The target is 1-aminocyclopropane-1-carboxylate oxidase homolog 1 from Rosaceae, or possibly one domain of it. The site lies across several largely nonpolar β-strands and the loops and helices beside them.

Target sequence: MFDEMPERDAFAWTTMSIKLSGHYYPACPEPDLTLGTIKHSDPSLLTLVLQDKSNGLQVLHNDQWVDVPAVDEAFVANIGDFMQLLSNDKFKSVEHRVLATSLGKPRISAATFFLPCAKDIHKPCGPIKELLSDNSPPIYRITSYAEFMSHYTVEGQIGVRALPHFKL

Starting minibinder, 78 residues: MNIIFIVKFSELPGFSAEKVFKAIIRALIKFYKDDDEKKKEVEFKDDDGYKIKARLNDDGTILITIKNPDGKEATIIV

Structure prediction before any mutation:
Amino acid sequence: MFDEMPERDAFAWTTMSIKLSGHYYPACPEPDLTLGTIKHSDPSLLTLVLQDKSNGLQVLHNDQWVDVPAVDEAFVANIGDFMQLLSNDKFKSVEHRVLATSLGKPRISAATFFLPCAKDIHKPCGPIKELLSDNSPPIYRITSYAEFMSHYTVEGQIGVRALPHFKL
Amino acid sequence: MNIIFIVKFSELPGFSAEKVFKAIIRALIKFYKDDDEKKKEVEFKDDDGYKIKARLNDDGTILITIKNPDGKEATIIV
Repeated sequence: MFDEMPERDAFAWTTMSIKLSGHYYPACPEPDLTLGTIKHSDPSLLTLVLQDKSNGLQVLHNDQWVDVPAVDEAFVANIGDFMQLLSNDKFKSVEHRVLATSLGKPRISAATFFLPCAKDIHKPCGPIKELLSDNSPPIYRITSYAEFMSHYTVEGQIGVRALPHFKL
Repeated sequence: MNIIFIVKFSELPGFSAEKVFKAIIRALIKFYKDDDEKKKEVEFKDDDGYKIKARLNDDGTILITIKNPDGKEATIIV
């Protein structure tokens, strides 16, 4: 058992903002021709998704789209882009999409996004020290969540991911 | 490193989403520290007196238990 008190200092912040989002996807008459969402990654720290029993969430793994099954009484959890930066790539943010569902049934999901608190969005952040070592030196520069989101928004409009901009 | 986690939950009454988030992330950090120690179990306490235990199971899942100062527990599987 490790010593009790300093673990809180492992985080740059002790409070989070939470954004809840509900998603309703109407039934698609021609689901083979339509995506529910385009491919994207989340800019968050962590995203928790509770989805109904409709399958349709896919993640990009090794250049292949892999189905993520809906599991009863479970959330799908994915790492966001900002947490990938803070973890020095130890936790990876996955690109994902939602397919159009089969006919006759809408899809419903709820997502909870964990974000830096509003008061901390300008606070300097970089890879968490506990995840660094001589064999794992920092690969991202110091930035803020506000700066990261500025690039995420602009580069998303031209189909470019934001994380490479922040690499040393 | 896992790309997506399936998080199962039991009951979480009286536990804020922030506590759940911090328990998950802190446990992951402790298991993925770049040090010589390979851990199967970690235990820590936060500033509010919550006790967090996490165990890495042989099947790759992580069992996380959060206990508040009043002794009420919530369990998360990652």

All structures and changes in binding described here are computed predictions, not measurements. Each step mutates the working design, the best binder so far.

## Step 1: F21→W, Y32→F, K39→G

Two aromatics change in the binder's helix, along with a loop lysine. The starting design has no reliable placement on the target, so their contacts are unknown. Together the mutations appear to impair predicted binding. The variant also lacks a reliable placement, leaving the loss unexplained.

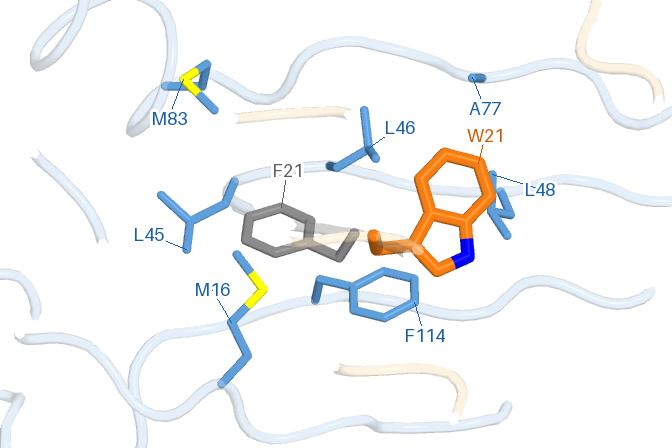
F21→W, with the old side chain gray, the new one orange, and target residues including L45, L46 and F114 blue. Dashes in these pictures mark polar contacts in a single prediction; a bond that most other predictions lack is treated as absent in the text.

## Step 2: E18→P, E37→Y, D47→N

Three acidic binder residues without assignable contacts are replaced, one in the helix and two in loops. The variant is predicted to reduce affinity. Its placement remains uncertain. Proline may disturb the helix, but no contacts support an explanation.

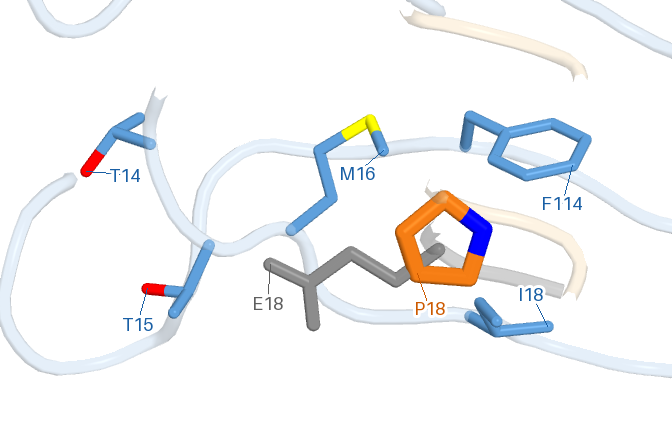
E18→P near target T14, T15 and M16.

## Step 3: F21→Y, E43→D

The binder's helical F21 gains a hydroxyl and E43, in its second strand, shortens. Neither has known partners. In predicted binding, this is neither a gain nor a loss. No dependable pose emerges, and the starting sequence remains the working design.

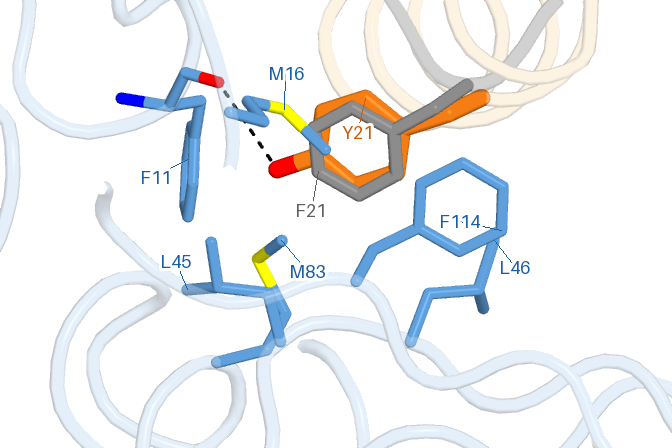
F21→Y near target L45, L46, M83 and F114.

## Step 4: I3→P, D36→E

Both binder positions lie in loops, I3 just before the first strand, and neither has defined contacts. The pair appears to improve predicted binding and is carried forward.

The model now places the binder with confidence. Its P3 rests against target K92 and V94 and makes a backbone hydrogen bond with target I79, while binder E36 makes no lasting contact. Proline may steady the start of the strand, though it is not tested alone.

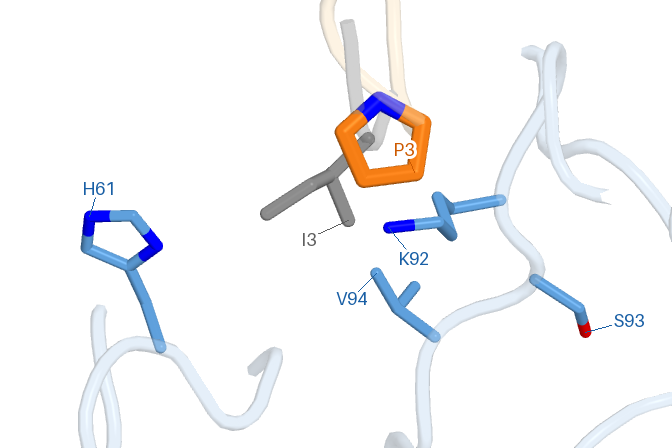
I3→P beside target K92 and V94.

## Step 5: F9→V, F21→L

Binder F9, just past the first strand, contacts target F75. Binder F21 sits among target M16, L45, L46, M83 and F114. Shrinking both is an affinity-reducing change in the model. The reliable placement disappears, suggesting that at least one ring supplies nonpolar bulk that helps seat the binder.

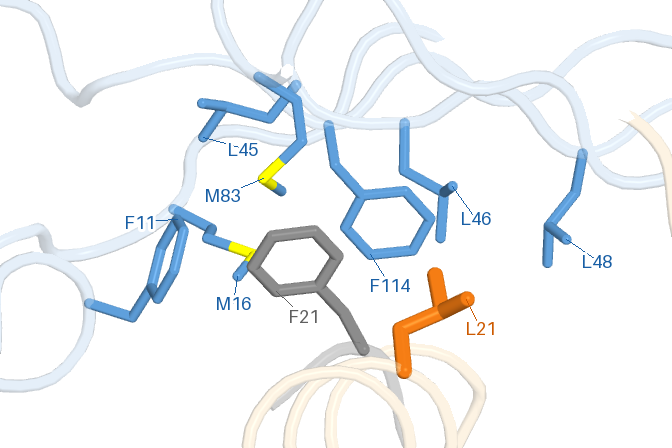
F21→L among target M16, L45, L46, M83 and F114.

## Step 6: K8→Y, P13→E

K8, in the binder's first strand, only grazes target V71, E73 and A74, and loop residue P13 has no steady partner. In predicted binding, the pair is a large improvement over the working design, and both mutations stay.

Binder Y8 lies against target V71 and A74, while E13 stays out of contact. Binder F9 gains target L50, although F5 loses target I79 and A17 slips away from target F114. A ring probably covers the small nonpolar patch better than lysine does, but E13 could contribute indirectly.

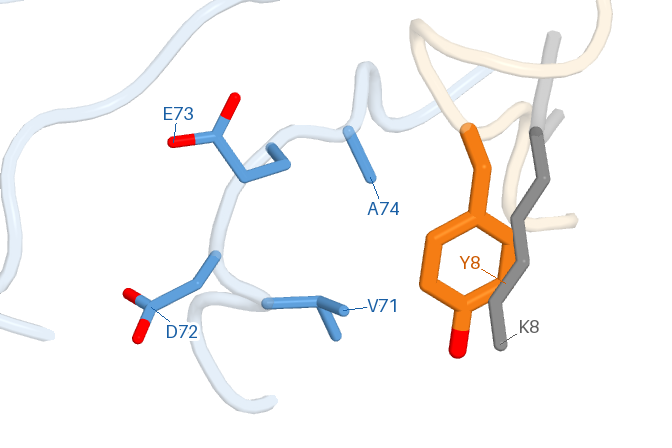
K8→Y beside target V71, E73 and A74.

## Step 7: V7→I, A17→M, I25→F

Binder strand residue V7 shares a backbone hydrogen bond with target F75. On the binder's helix, A17 brushes target F114 and I25 contacts target M83. Enlarging all three appears to improve computed binding, and all are kept.

I7 retains the bond and adds target A77, M17 settles against target F114, and F25 reaches target F11, L46, I79, M83 and F91. Binder P3 and I4 lose target K92 and N78, respectively. Fuller hydrophobic packing is the likely benefit, with no single mutation isolated.

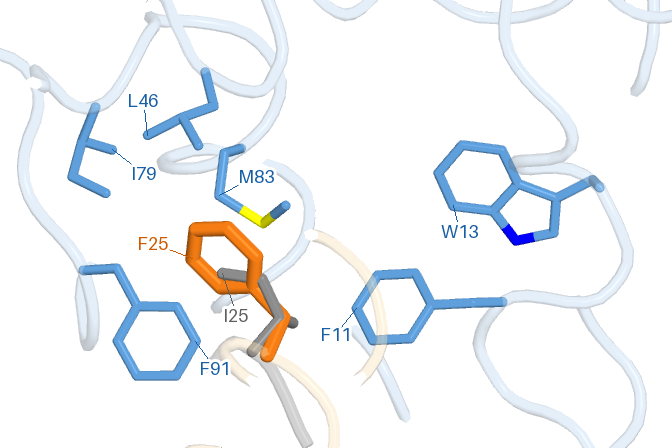
I25→F among target F11, L46, I79, M83 and F91.

## Step 8: I4→V, E18→Q

Binder strand residue I4 touches target V68 and V76, and helical E18 touches target M16. The variant is expected to reduce affinity. V4 keeps only target V76, while Q18 adds target T15 and a hydrogen bond to the M16 backbone. The shorter reach at position 4 may outweigh those additions.

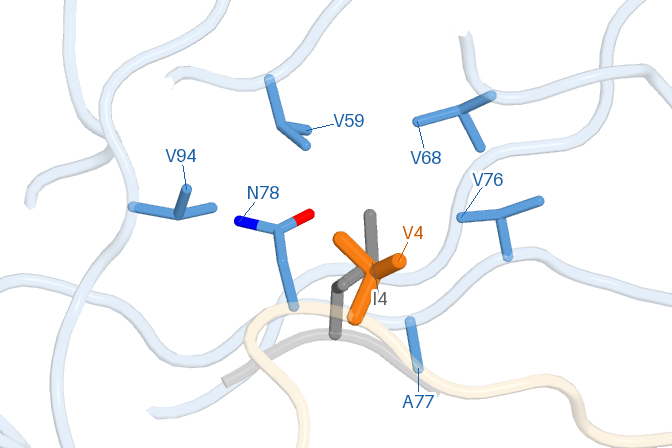
I4→V near target V68 and V76.

## Step 9: F9→K, N57→Q

Binder F9 contacts target L50, E73, A74 and F75, and bonds to E73 backbone to backbone. N57, in the binder's third strand, has no steady partner. Predicted binding is about level with the working design, which stays unchanged.

K9 keeps the backbone bond and the F75 contact, and forms a salt bridge with target E73. That charge pair may offset the lost ring contacts. Binder Q57 remains uninvolved.

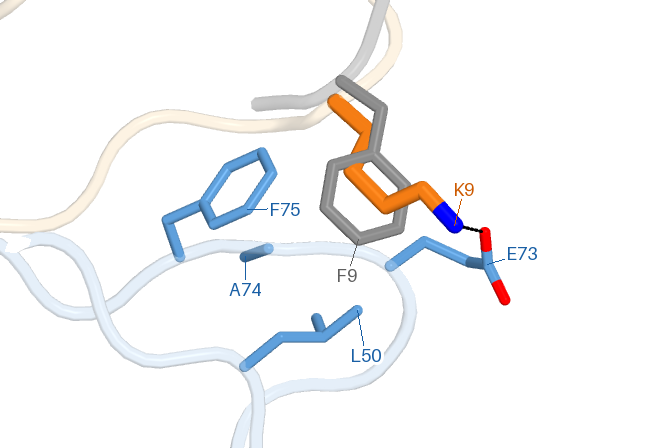
F9→K beside target L50, E73 and F75.

## Step 10: F25→Y, D34→A

Binder F25 occupies the hollow lined by target F11, L46, I79, M83 and F91, while loop residue D34 skims target E130. The mutations appear to impair predicted binding severely.

Y25 hydrogen-bonds to the backbone of target L45 but loses L46, and A34 has no stable contact. Burying a hydroxyl here may cost more than the bond repays, although losing D34 could also matter.

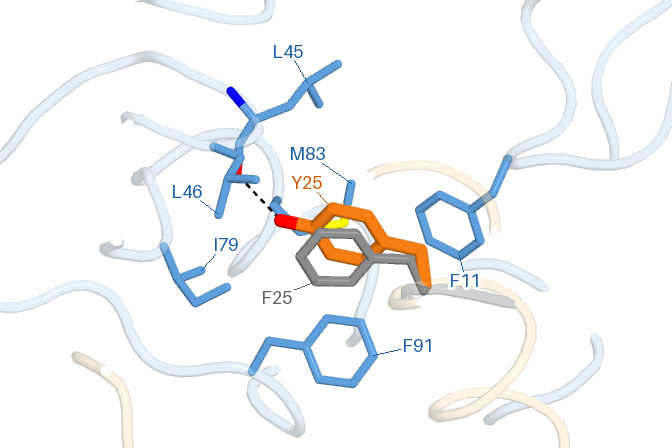
F25→Y among target L45, L46, M83 and F91.

## Step 11: I6→T, K22→S, V42→A

Binder strand residue I6 lies on target V71 and V76. Helical K22 lightly meets target F11, T14 and T15, and V42, in the second strand, has no steady target contact. The model rates this variant as strongly affinity-reducing.

T6 and S22 make only glancing contacts, and binder F9 loses target L50 and its backbone bond to E73. Polar threonine plausibly loosens the strand, while A42, still off the interface, might weaken the binder's fold.

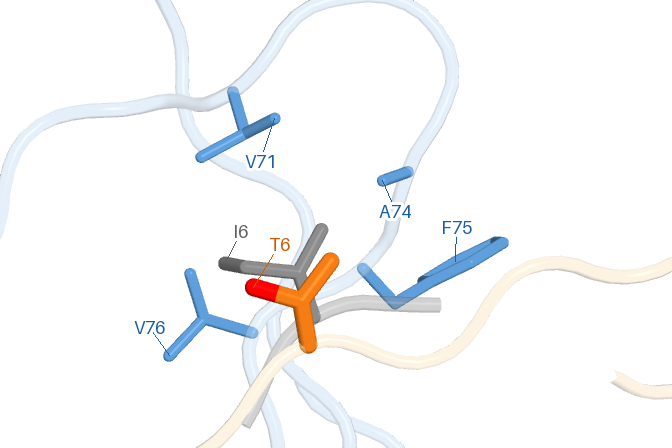
I6→T near target V71 and V76.

## Step 12: I4→A, K22→A, D34→H

Binder I4 spans target V68 and V76, whereas K22 and D34 make only marginal contacts, near target F11 and E130 respectively. In predicted binding, this is a long step backward from the working design.

A4 merely grazes the target's strands, A22 loses contact, and H34 meets target S133 and S136. Binder F5 loses target L46, and F21 loses target M83. As in step 8, trimming position 4 is a plausible but unisolated cause.

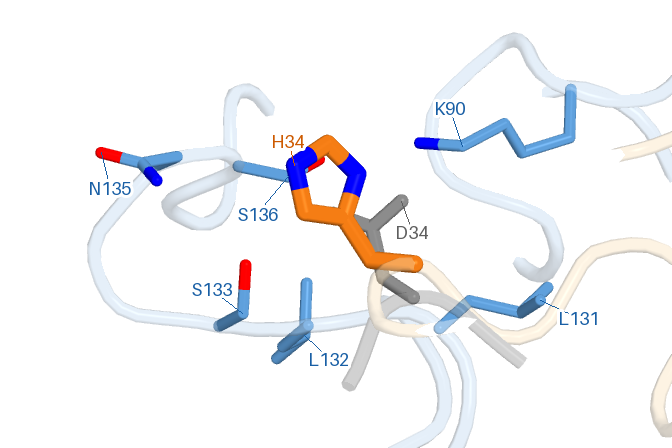
D34→H near target S133 and S136.

## Step 13: I7→L, L12→Y, K22→L

Binder I7 bonds to target F75 and touches A77, loop residue L12 leans on target F75, and K22 sits loosely by target F11. The combination appears to impair modelled binding greatly.

L7 keeps its bond and adds packing with target L48 and F75, and L22 engages target F11, but Y12 loses contact. Binder I4, F5 and I6 lose target V68, L46 and V71, respectively. The local gains seem to come at the expense of the whole strand's fit.

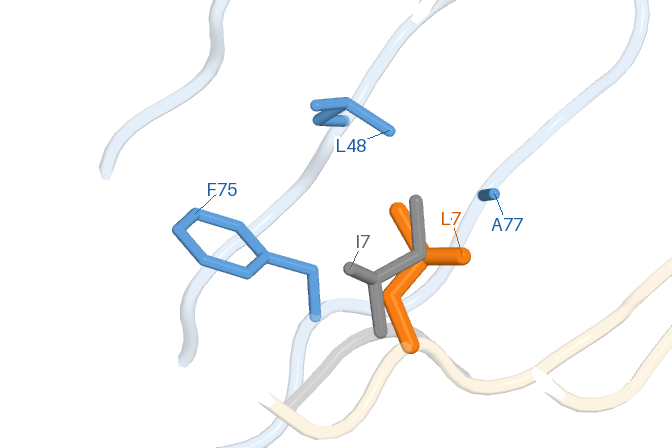
I7→L beside target L48, F75 and A77.

## Step 14: P3→F, F21→E, K33→F

Binder P3 bonds to target I79 and touches V94. Binder F21 nests among target L45, L46, M83 and F114, and loop residue K33 brushes target E130 and L131. The variant is predicted to reduce affinity sharply.

The binder shifts position. F3 loses the backbone bond, and E21 leaves target L45, L46 and M83 and hydrogen-bonds to target T112. F33 gains broad nonpolar contact, including target F91 and I128. That probably cannot compensate for the missing bond and a charge in hydrophobic surroundings.

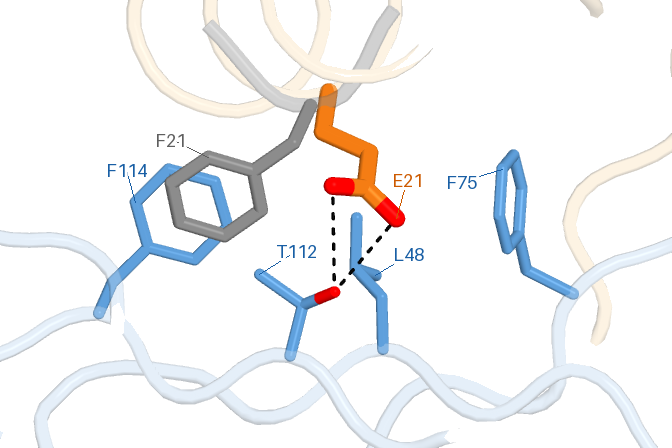
F21→E near target L48, F75, T112 and F114, with the old binder overlaid on the new pose.

## Step 15: F5→L, D34→V

Binder strand residue F5 contacts target L46 and A77 and pairs with the A77 backbone, while D34 just reaches target E130. In predicted binding, the pair falls far behind the working design.

L5 keeps the pairing but trades target L46 for I79. V34 gains a backbone bond with target E130 and touches L131 and S133, while binder P3 loses its hold on target I79 and V94. Either mutation might displace the start of the strand.

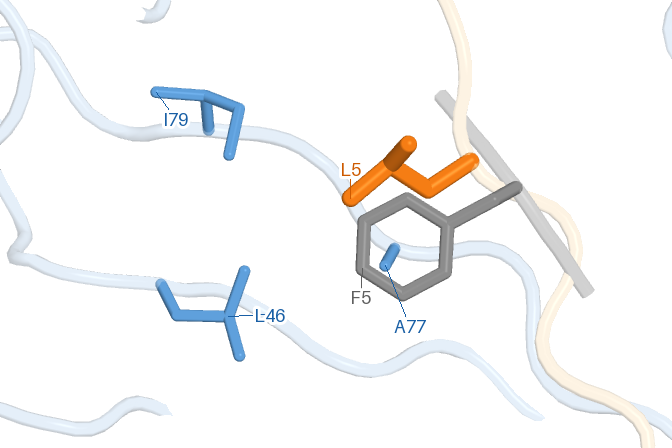
F5→L beside target L46, A77 and I79.

## The resulting design

The best design carries I3→P, V7→I, K8→Y, P13→E, A17→M, I25→F and D36→E, from steps 4, 6 and 7. It is predicted to bind far better than the start, with a confidently modelled interface.

Final sequence: MNPIFIIYFSELEGFSMEKVFKAIFRALIKFYKDDEEKKKEVEFKDDDGYKIKARLNDDGTILITIKNPDGKEATIIV

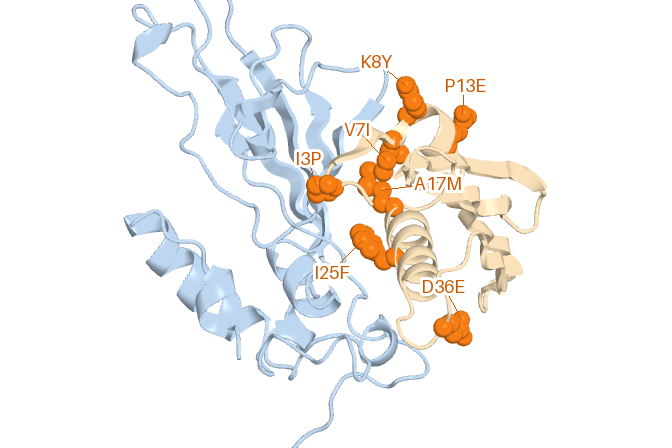
The final complex, with the target pale blue, the binder pale orange, and side chains that differ from the start as orange spheres.

## What the target wants

The predictions favor a binder strand and flanking residues that pair with the target's backbone, joining binder positions 3, 5, 7 and 9 to target I79, A77, F75 and E73. The preferred side chains are proline at 3, isoleucine at 4, 6 and 7, and aromatics at 5 and 8. Position 9 accepts phenylalanine or lysine, and binder L12 helps cover target F75.

They also favor a bulky hydrophobic helix face. Binder M17 meets target F114, F21 and F25 fill the region around target L46 and M83, and L28, I29 and Y32 cover target F91.

Because the mutations come in groups, the cautions are inferences. The predictions argue against smaller or polar side chains at binder positions 4 to 6, a charge at 21 and a hydroxyl at 25. Every variant replacing binder K22 or D34 also fares far worse, despite their faint contacts. New contacts from binder positions 33 and 34 do not rescue variants that lose part of the central strand and helix interface.